# Refining a minibinder against a Big-1 domain-containing protein

The target is a Big-1 domain-containing protein, or possibly one domain of it, from unclassified Candidatus Bathyarchaeota.

Target sequence: MTRDPRTIAPGEKSTFTIQMDDSGRPLQDVEISFEVQPKEAGSMESDKVKTDAKGCATGIFVASKSIDKDVDALVKAKWKMGGQDKDCTMIVEVRPGLSKTK

Starting minibinder, 78 residues: QRMIRRRSVEIKDENGNPVEAVVDEYDEPVGGRRERSYYIYQYRGGELFSEIEIYENSTVEEARKFLRKVLEELDKAQ

In silico complex, binder last:
């Protein structure tokens, strides 16, 4: 899973890209659920996505506009594979100072 | 981002079952400040089931507690 950008202002977005394959073969129709902690940091535009024919899925994190202190958001992607629960967690830094000069 | 080292240690999950934790440690010279970042990969029976990115100065207390536990187990296993 990749995340870009790592650091955003309140109200801004970060894009999470997930590629699912099995030895180079893309895995279509894998359902991915997103969780955000703490939930006051923001939310995903959609908390569930599915991989496409290329094995790719995209989640978009939106930082809350009301954040007035530095907060890190844990964005966890979860899915099932072969009867096993899988997860991947990355951090988005939400920094109010980035928006004060605009 | 510069990898400093990779280490591994056995830890226990919530049910007391053994899990292999592989820890990649990086130096993060972002914004003129140095920050240590960690990627922790967890395996059951050789199969990866969890990956988490943690910064040493993360504001998320649960992530810091998990990192501290894993680092303590690494130090014991030396």
């Amino acid at each position: 899973m990749t995340r870009d950008p790592r650091t955003i202002a309140p109200g801004e977005k970060s894009t999470f890209t997930i590629q699912m394959d099995d030895s180079g073969r893309p895995l279509q129709d894998v359902e991915i659920s997103f969780e955000v902690q703490p939930k006051e940091a923001g939310s995903m535009e959609s908390d569930k996505v599915k991989t496409d024919a290329k094995g790719c899925a995209t989640g978009i994190f939106v930082a809350s506009k009301s954040i007035d202190k530095d907060v890190d958001a844990l964005v966890k992607a979860k899915w099932k594979m072969g009867g096993q629960d899988k997860d991947c967690t990355m951090i988005v830094e939400v920094r109010p100072g980035l928006s004060k000069t605009k | 981002q510069r990898m400093i080292r990779r280490r591994s240690v056995e830890i226990k999950d919530e049910n007391g079952n053994p899990v292999e934790a592989v820890v990649d440690e990086y130096d993060e010279p972002v914004g003129g400040r140095r920050e240590r970042s960690y990627y922790i990969y967890q395996y059951r029976g050789g199969e990866l089931f969890s990956e988490i990115e943690i910064y040493e100065n993360s504001t998320v207390e649960e992530a810091r507690k998990f990192l501290r536990k894993v680092l303590e187990e690494l130090d014991k296993a030396q």

The binder's fourth strand pairs with the target strand running from K86 to I91. Its neighbouring strands reach target R6, while a loop and the adjoining helix rest against target D72 and L74. All structures and binding outcomes here come from computation, not measurement.

Each step alters the current lead, the best design so far. Replacements always refer to binder residues.

## 1. E47->M

E47, on the fourth strand, forms a salt bridge with target K86. Assessing E47->M suggests unchanged binding, so the lead stays. Methionine only grazes target Q84 and K86, and binder E35 loses its salt bridge to target R6. Neither ion pair appears essential here.

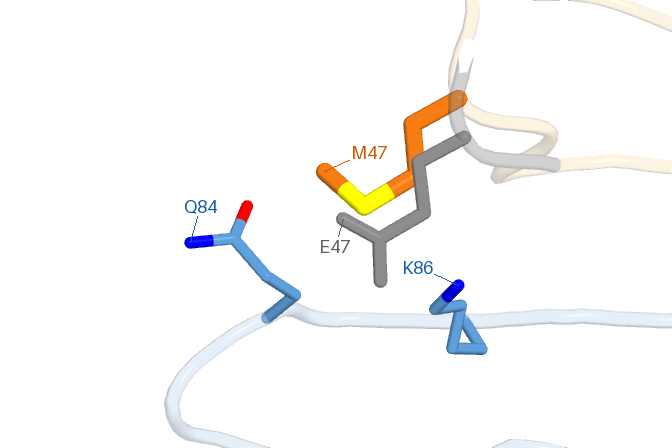
E47->M beside target Q84 and K86, with the old side chain gray, the new one orange and target residues blue. Dashes in these pictures mark polar contacts in a single prediction; only those that persist from model to model count as bonds in the text.

## 2. R44->T and Y55->F

R44, on the third strand, brushes target Q84. Y55, on the fourth, hydrogen-bonds to target R3 and R6 and packs against R6, I91 and E93. The computed outcome is flat for binding, and neither replacement is kept. Threonine still brushes Q84, while phenylalanine retains the packing without the hydrogen bonds. The ring probably matters more than its hydroxyl.

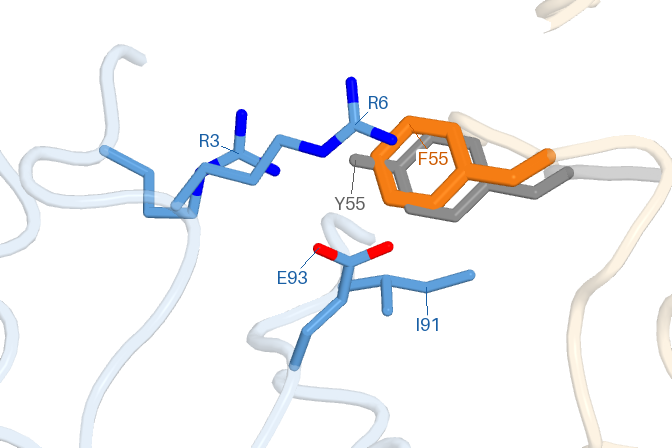
Y55->F with target R3, R6, I91 and E93.

## 3. S50->G

S50, within the paired strand, hydrogen-bonds to target D87. The variant is predicted to bind far less strongly than the current lead and is dropped. Glycine hardly reaches D87. Removing the hydroxyl and making the backbone more flexible could both weaken the pairing.

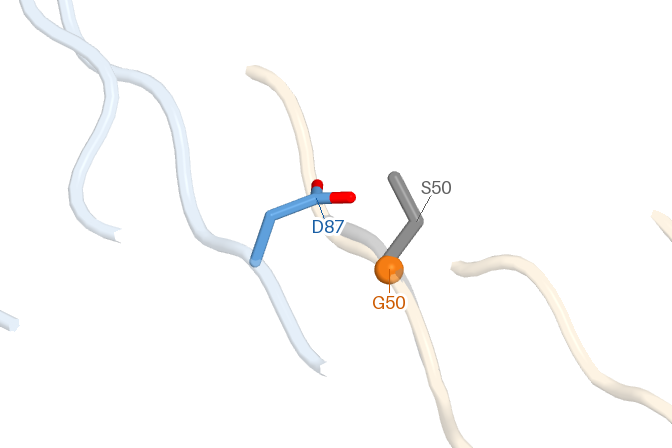
S50->G beside target D87.

## 4. I52->E

I52, further along that strand, packs against target T89. Modelling I52->E suggests much poorer binding, so isoleucine stays. The variant has no reliable placement on the target. A likely reason is that glutamate puts a charge where a nonpolar, strand-favoring side chain fits.

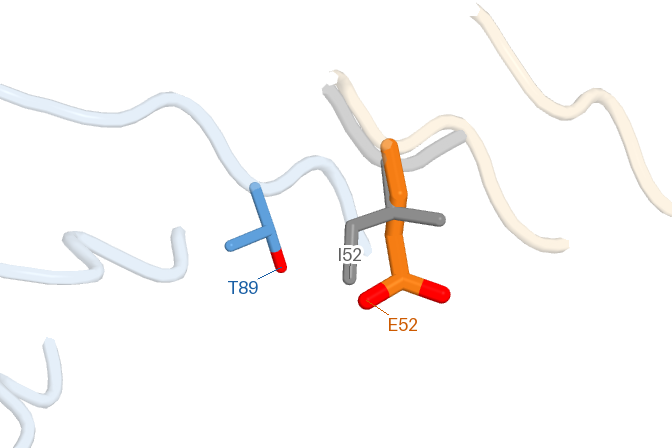
I52->E near target T89, overlaid on the earlier design's pose.

## 5. Y55->W

Y55 hydrogen-bonds to target R3 and R6 and lies against R6, I91 and E93. Against the current lead, the computed outcome is about even, and tyrosine remains. Tryptophan keeps the packing and reaches target D72, but the hydrogen bonds disappear, as does binder E35's salt bridge. With step 2, this suggests that several aromatic rings serve equally well.

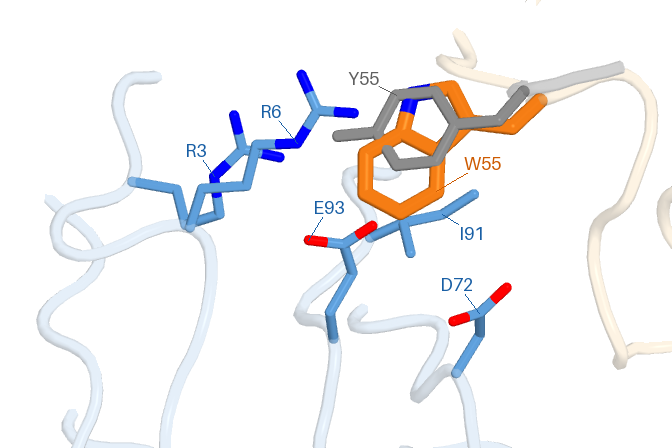
Y55->W with target R3, R6, D72, I91 and E93.

## 6. V30->H

V30, on the second strand, makes only glancing contact with target R6. This variant is expected to bind more strongly and becomes the current lead. Histidine packs against R6 and hydrogen-bonds to target E93, although binder Y55 loses its hydrogen bond to R6. A larger, polar ring plausibly suits this charged patch.

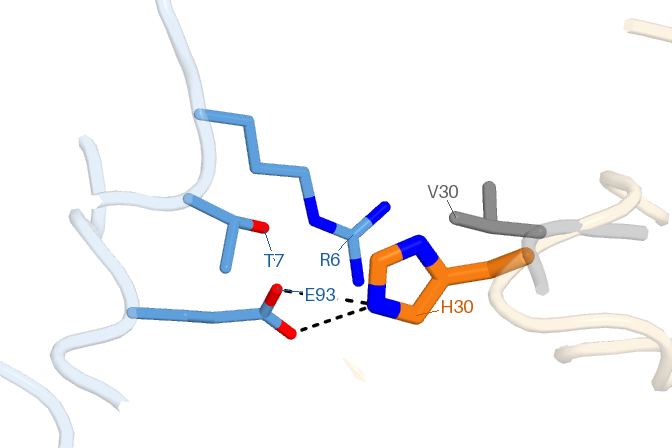
V30->H with target R6, T7 and E93.

## 7. F49->Y

F49, in the paired strand, makes backbone hydrogen bonding with target D87. The prediction for F49->Y points to far poorer binding, and it is discarded. No dependable bound arrangement emerges. A backbone contact does not explain such sensitivity to one hydroxyl, though the ring's surroundings may not accept a polar group.

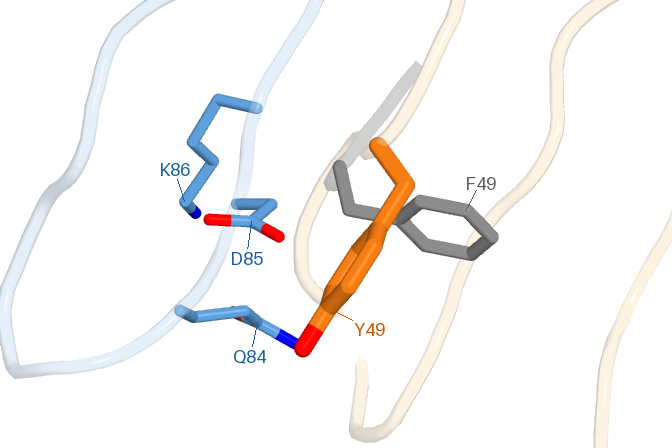
F49->Y near target Q84, D85 and K86, overlaid on the earlier design's pose.

## 8. E28->D and V60->F

E28, on the second strand, forms a salt bridge with target R6. V60, in the loop before the helix, packs against target D72 and L74. The computed outcome is strongly negative for binding, so the lead is unchanged. The variant's position on the target is uncertain. Phenylalanine may crowd the loop, or aspartate may be too short, but their effects cannot be separated.

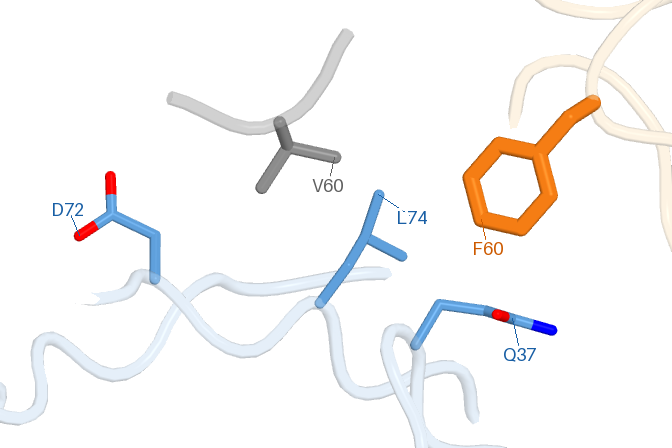
V60->F near target Q37, D72 and L74, overlaid on the earlier design's pose.

## 9. V60->N

V60 offers only nonpolar packing to target D72 and L74. The variant is predicted to bind more strongly and takes over as the current lead.

Asparagine preserves that packing and hydrogen-bonds to target Q37's side chain and the backbones of Q37 and D72. Binder E62 also settles against target L74. These gains apparently outweigh the loss of binder E28's salt bridge and binder E53's packing against target M90. A compact amide can satisfy polar groups that valine cannot.

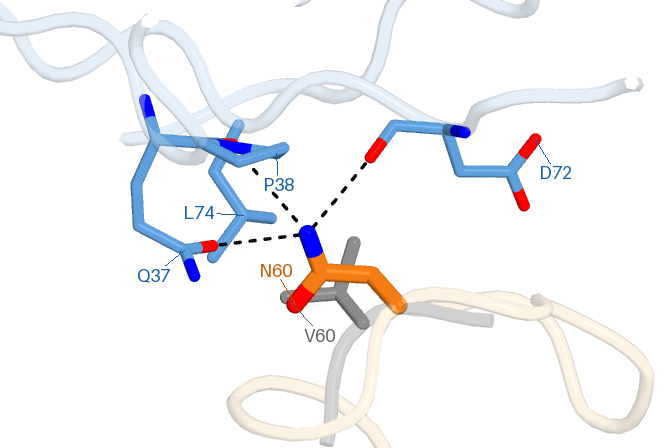
V60->N with target Q37, P38, D72 and L74.

## 10. S50->G and E51->D

S50 hydrogen-bonds to target D87, while E51 pairs through its backbone with target D87 and T89 and packs against C88. Modelling the pair suggests much poorer binding, and both are dropped. Aspartate keeps E51's contacts, but glycine again loses the hydrogen bond. Step 3 suggests that glycine could account for the decline, leaving aspartate's own effect unknown.

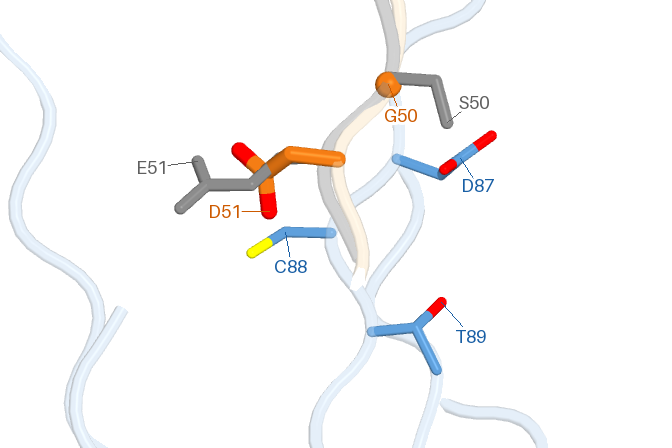
S50->G and E51->D with target D87, C88 and T89.

## 11. E51->K

E51 makes backbone hydrogen bonds to target D87 and T89 and rests against C88. The computed outcome is flat, so glutamate stays. Lysine preserves all these contacts despite its opposite charge, which suggests that this position works mainly through its backbone.

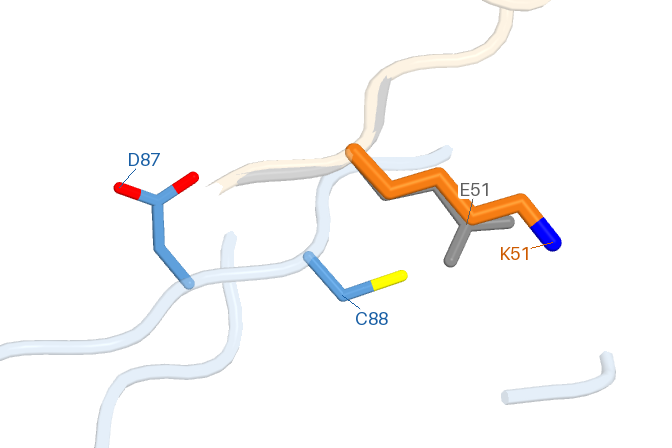
E51->K beside target D87 and C88.

## 12. E62->V

E62, on the helix, packs against target Q37 and L74. The variant is expected to bind about as strongly as the current lead and is not adopted. Valine touches the same residues, so the contact probably needs no carboxylate.

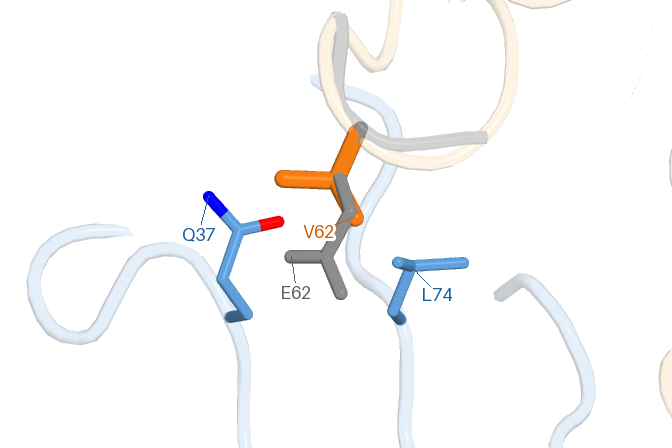
E62->V beside target Q37 and L74.

## 13. E35->D

E35, on the third strand, forms a salt bridge with target R6 and lies near the like-charged target E93. Assessing E35->D suggests poorer binding, so glutamate remains.

The shorter aspartate has no lasting target contact. Binder E28 and Y55 regain their bonds to R6, and binder T59 regains one to target D72's backbone. Lost reach may contribute, but the contacts do not fully explain the decline, since the same salt bridge vanishes without an evident net cost in steps 1 and 5.

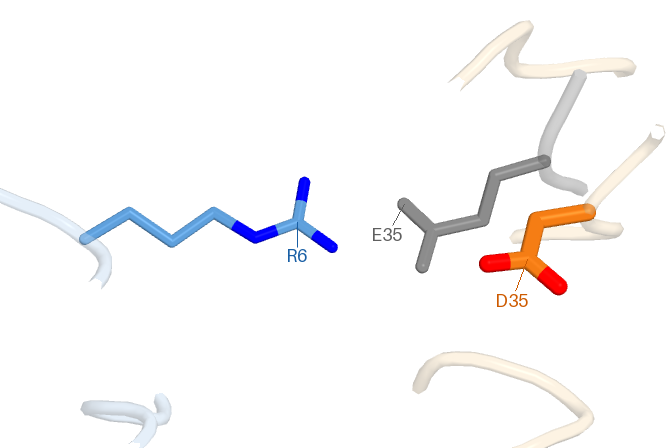
E35->D beside target R6.

## 14. S58->T and T59->K

Both loop residues hydrogen-bond to target D72, T59 through its backbone. The computed outcome is positive for binding, and the pair enters the current lead.

Both bonds survive. Threonine adds packing against target I91, and lysine lies against target D70, D72 and R95. The extra methyl and the long, positive side chain beside two acids may each help, but neither replacement is tested alone.

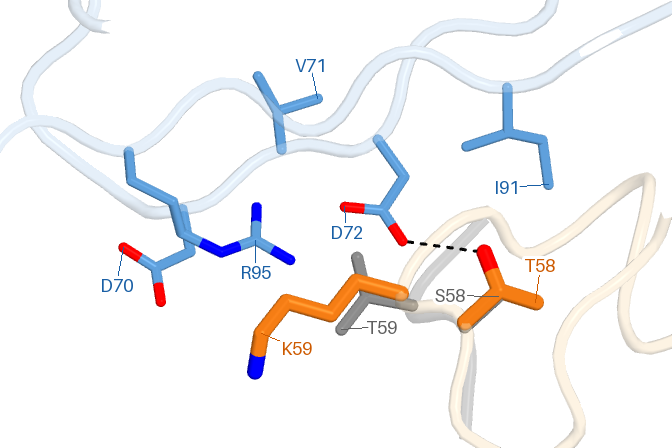
S58->T and T59->K with target D70, V71, D72, I91 and R95.

## 15. E62->K

E62 still rests against target Q37 and L74. The variant is predicted to bind about as strongly as the current lead, which stays in place. Lysine keeps both contacts. With acidic, nonpolar and basic residues faring alike, charge seems unimportant here.

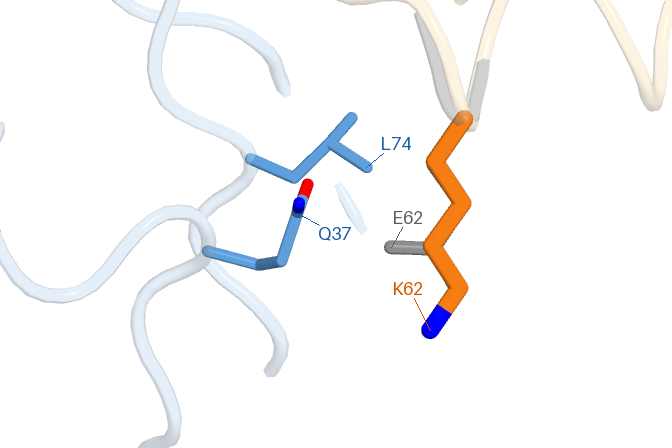
E62->K beside target Q37 and L74.

## 16. H30->F and A63->V

In the current lead, H30 packs against target R6, and A63, on the helix, against target L74. Modelling suggests poorer binding, so neither replacement is retained.

Both contacts persist, valine reaches target I91, and binder K59 gains a salt bridge to target D70. However, binder N60 loses its hydrogen bond to target Q37's backbone and its packing against D72, while binder E62 leaves Q37. Valine's bulk may displace the loop, though phenylalanine could also be responsible.

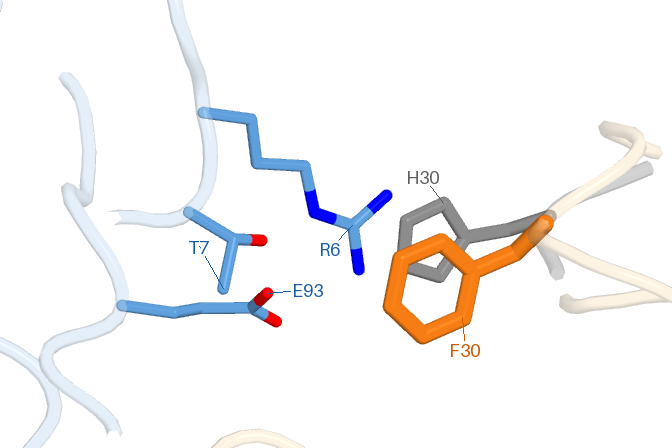
H30->F with target R6, T7 and E93.

## 17. L48->F and D75->E

L48, on the fourth strand, hydrogen-bonds through its backbone to target K86. D75, on the helix, has no lasting target contact. The computed outcome is flat, and the lead stands. Phenylalanine keeps the backbone bond and glutamate gains no contact, probably because neither side chain contributes much to the interface.

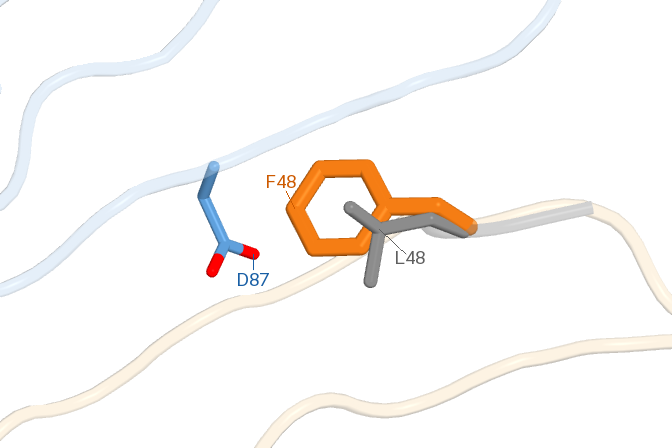
L48->F near target D87.

## The resulting design

The best design carries V30->H, S58->T, T59->K and V60->N. It is predicted to bind far better than the starting design, with a confidently modelled interface.

Final sequence: QRMIRRRSVEIKDENGNPVEAVVDEYDEPHGGRRERSYYIYQYRGGELFSEIEIYENTKNEEARKFLRKVLEELDKAQ

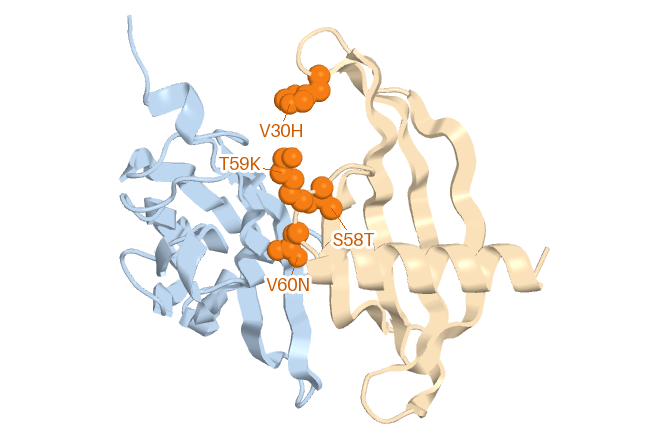
The final complex, with the target pale blue, the binder pale orange and side chains that differ from the start as orange spheres.

## What this target wants from a binder

The predictions favor an intact strand paired with target K86 to T89. On the binder, that means phenylalanine at 49, a hydrogen-bonding serine at 50 and nonpolar isoleucine at 52, with E53 continuing the pairing and forming a salt bridge to target R3. Around target R6, they favor histidine at 30, glutamate at 35 and an aromatic ring at 55. Against target Q37, D72 and L74, they favor a compact amide at 60, preceded by threonine and lysine together at 58 and 59.

Binder positions 47, 51 and 62 appear tolerant. The predictions argue against F49->Y, S50->G, I52->E and E35->D. Added bulk at 60 or 63 also warrants caution, although it is tested only alongside other replacements.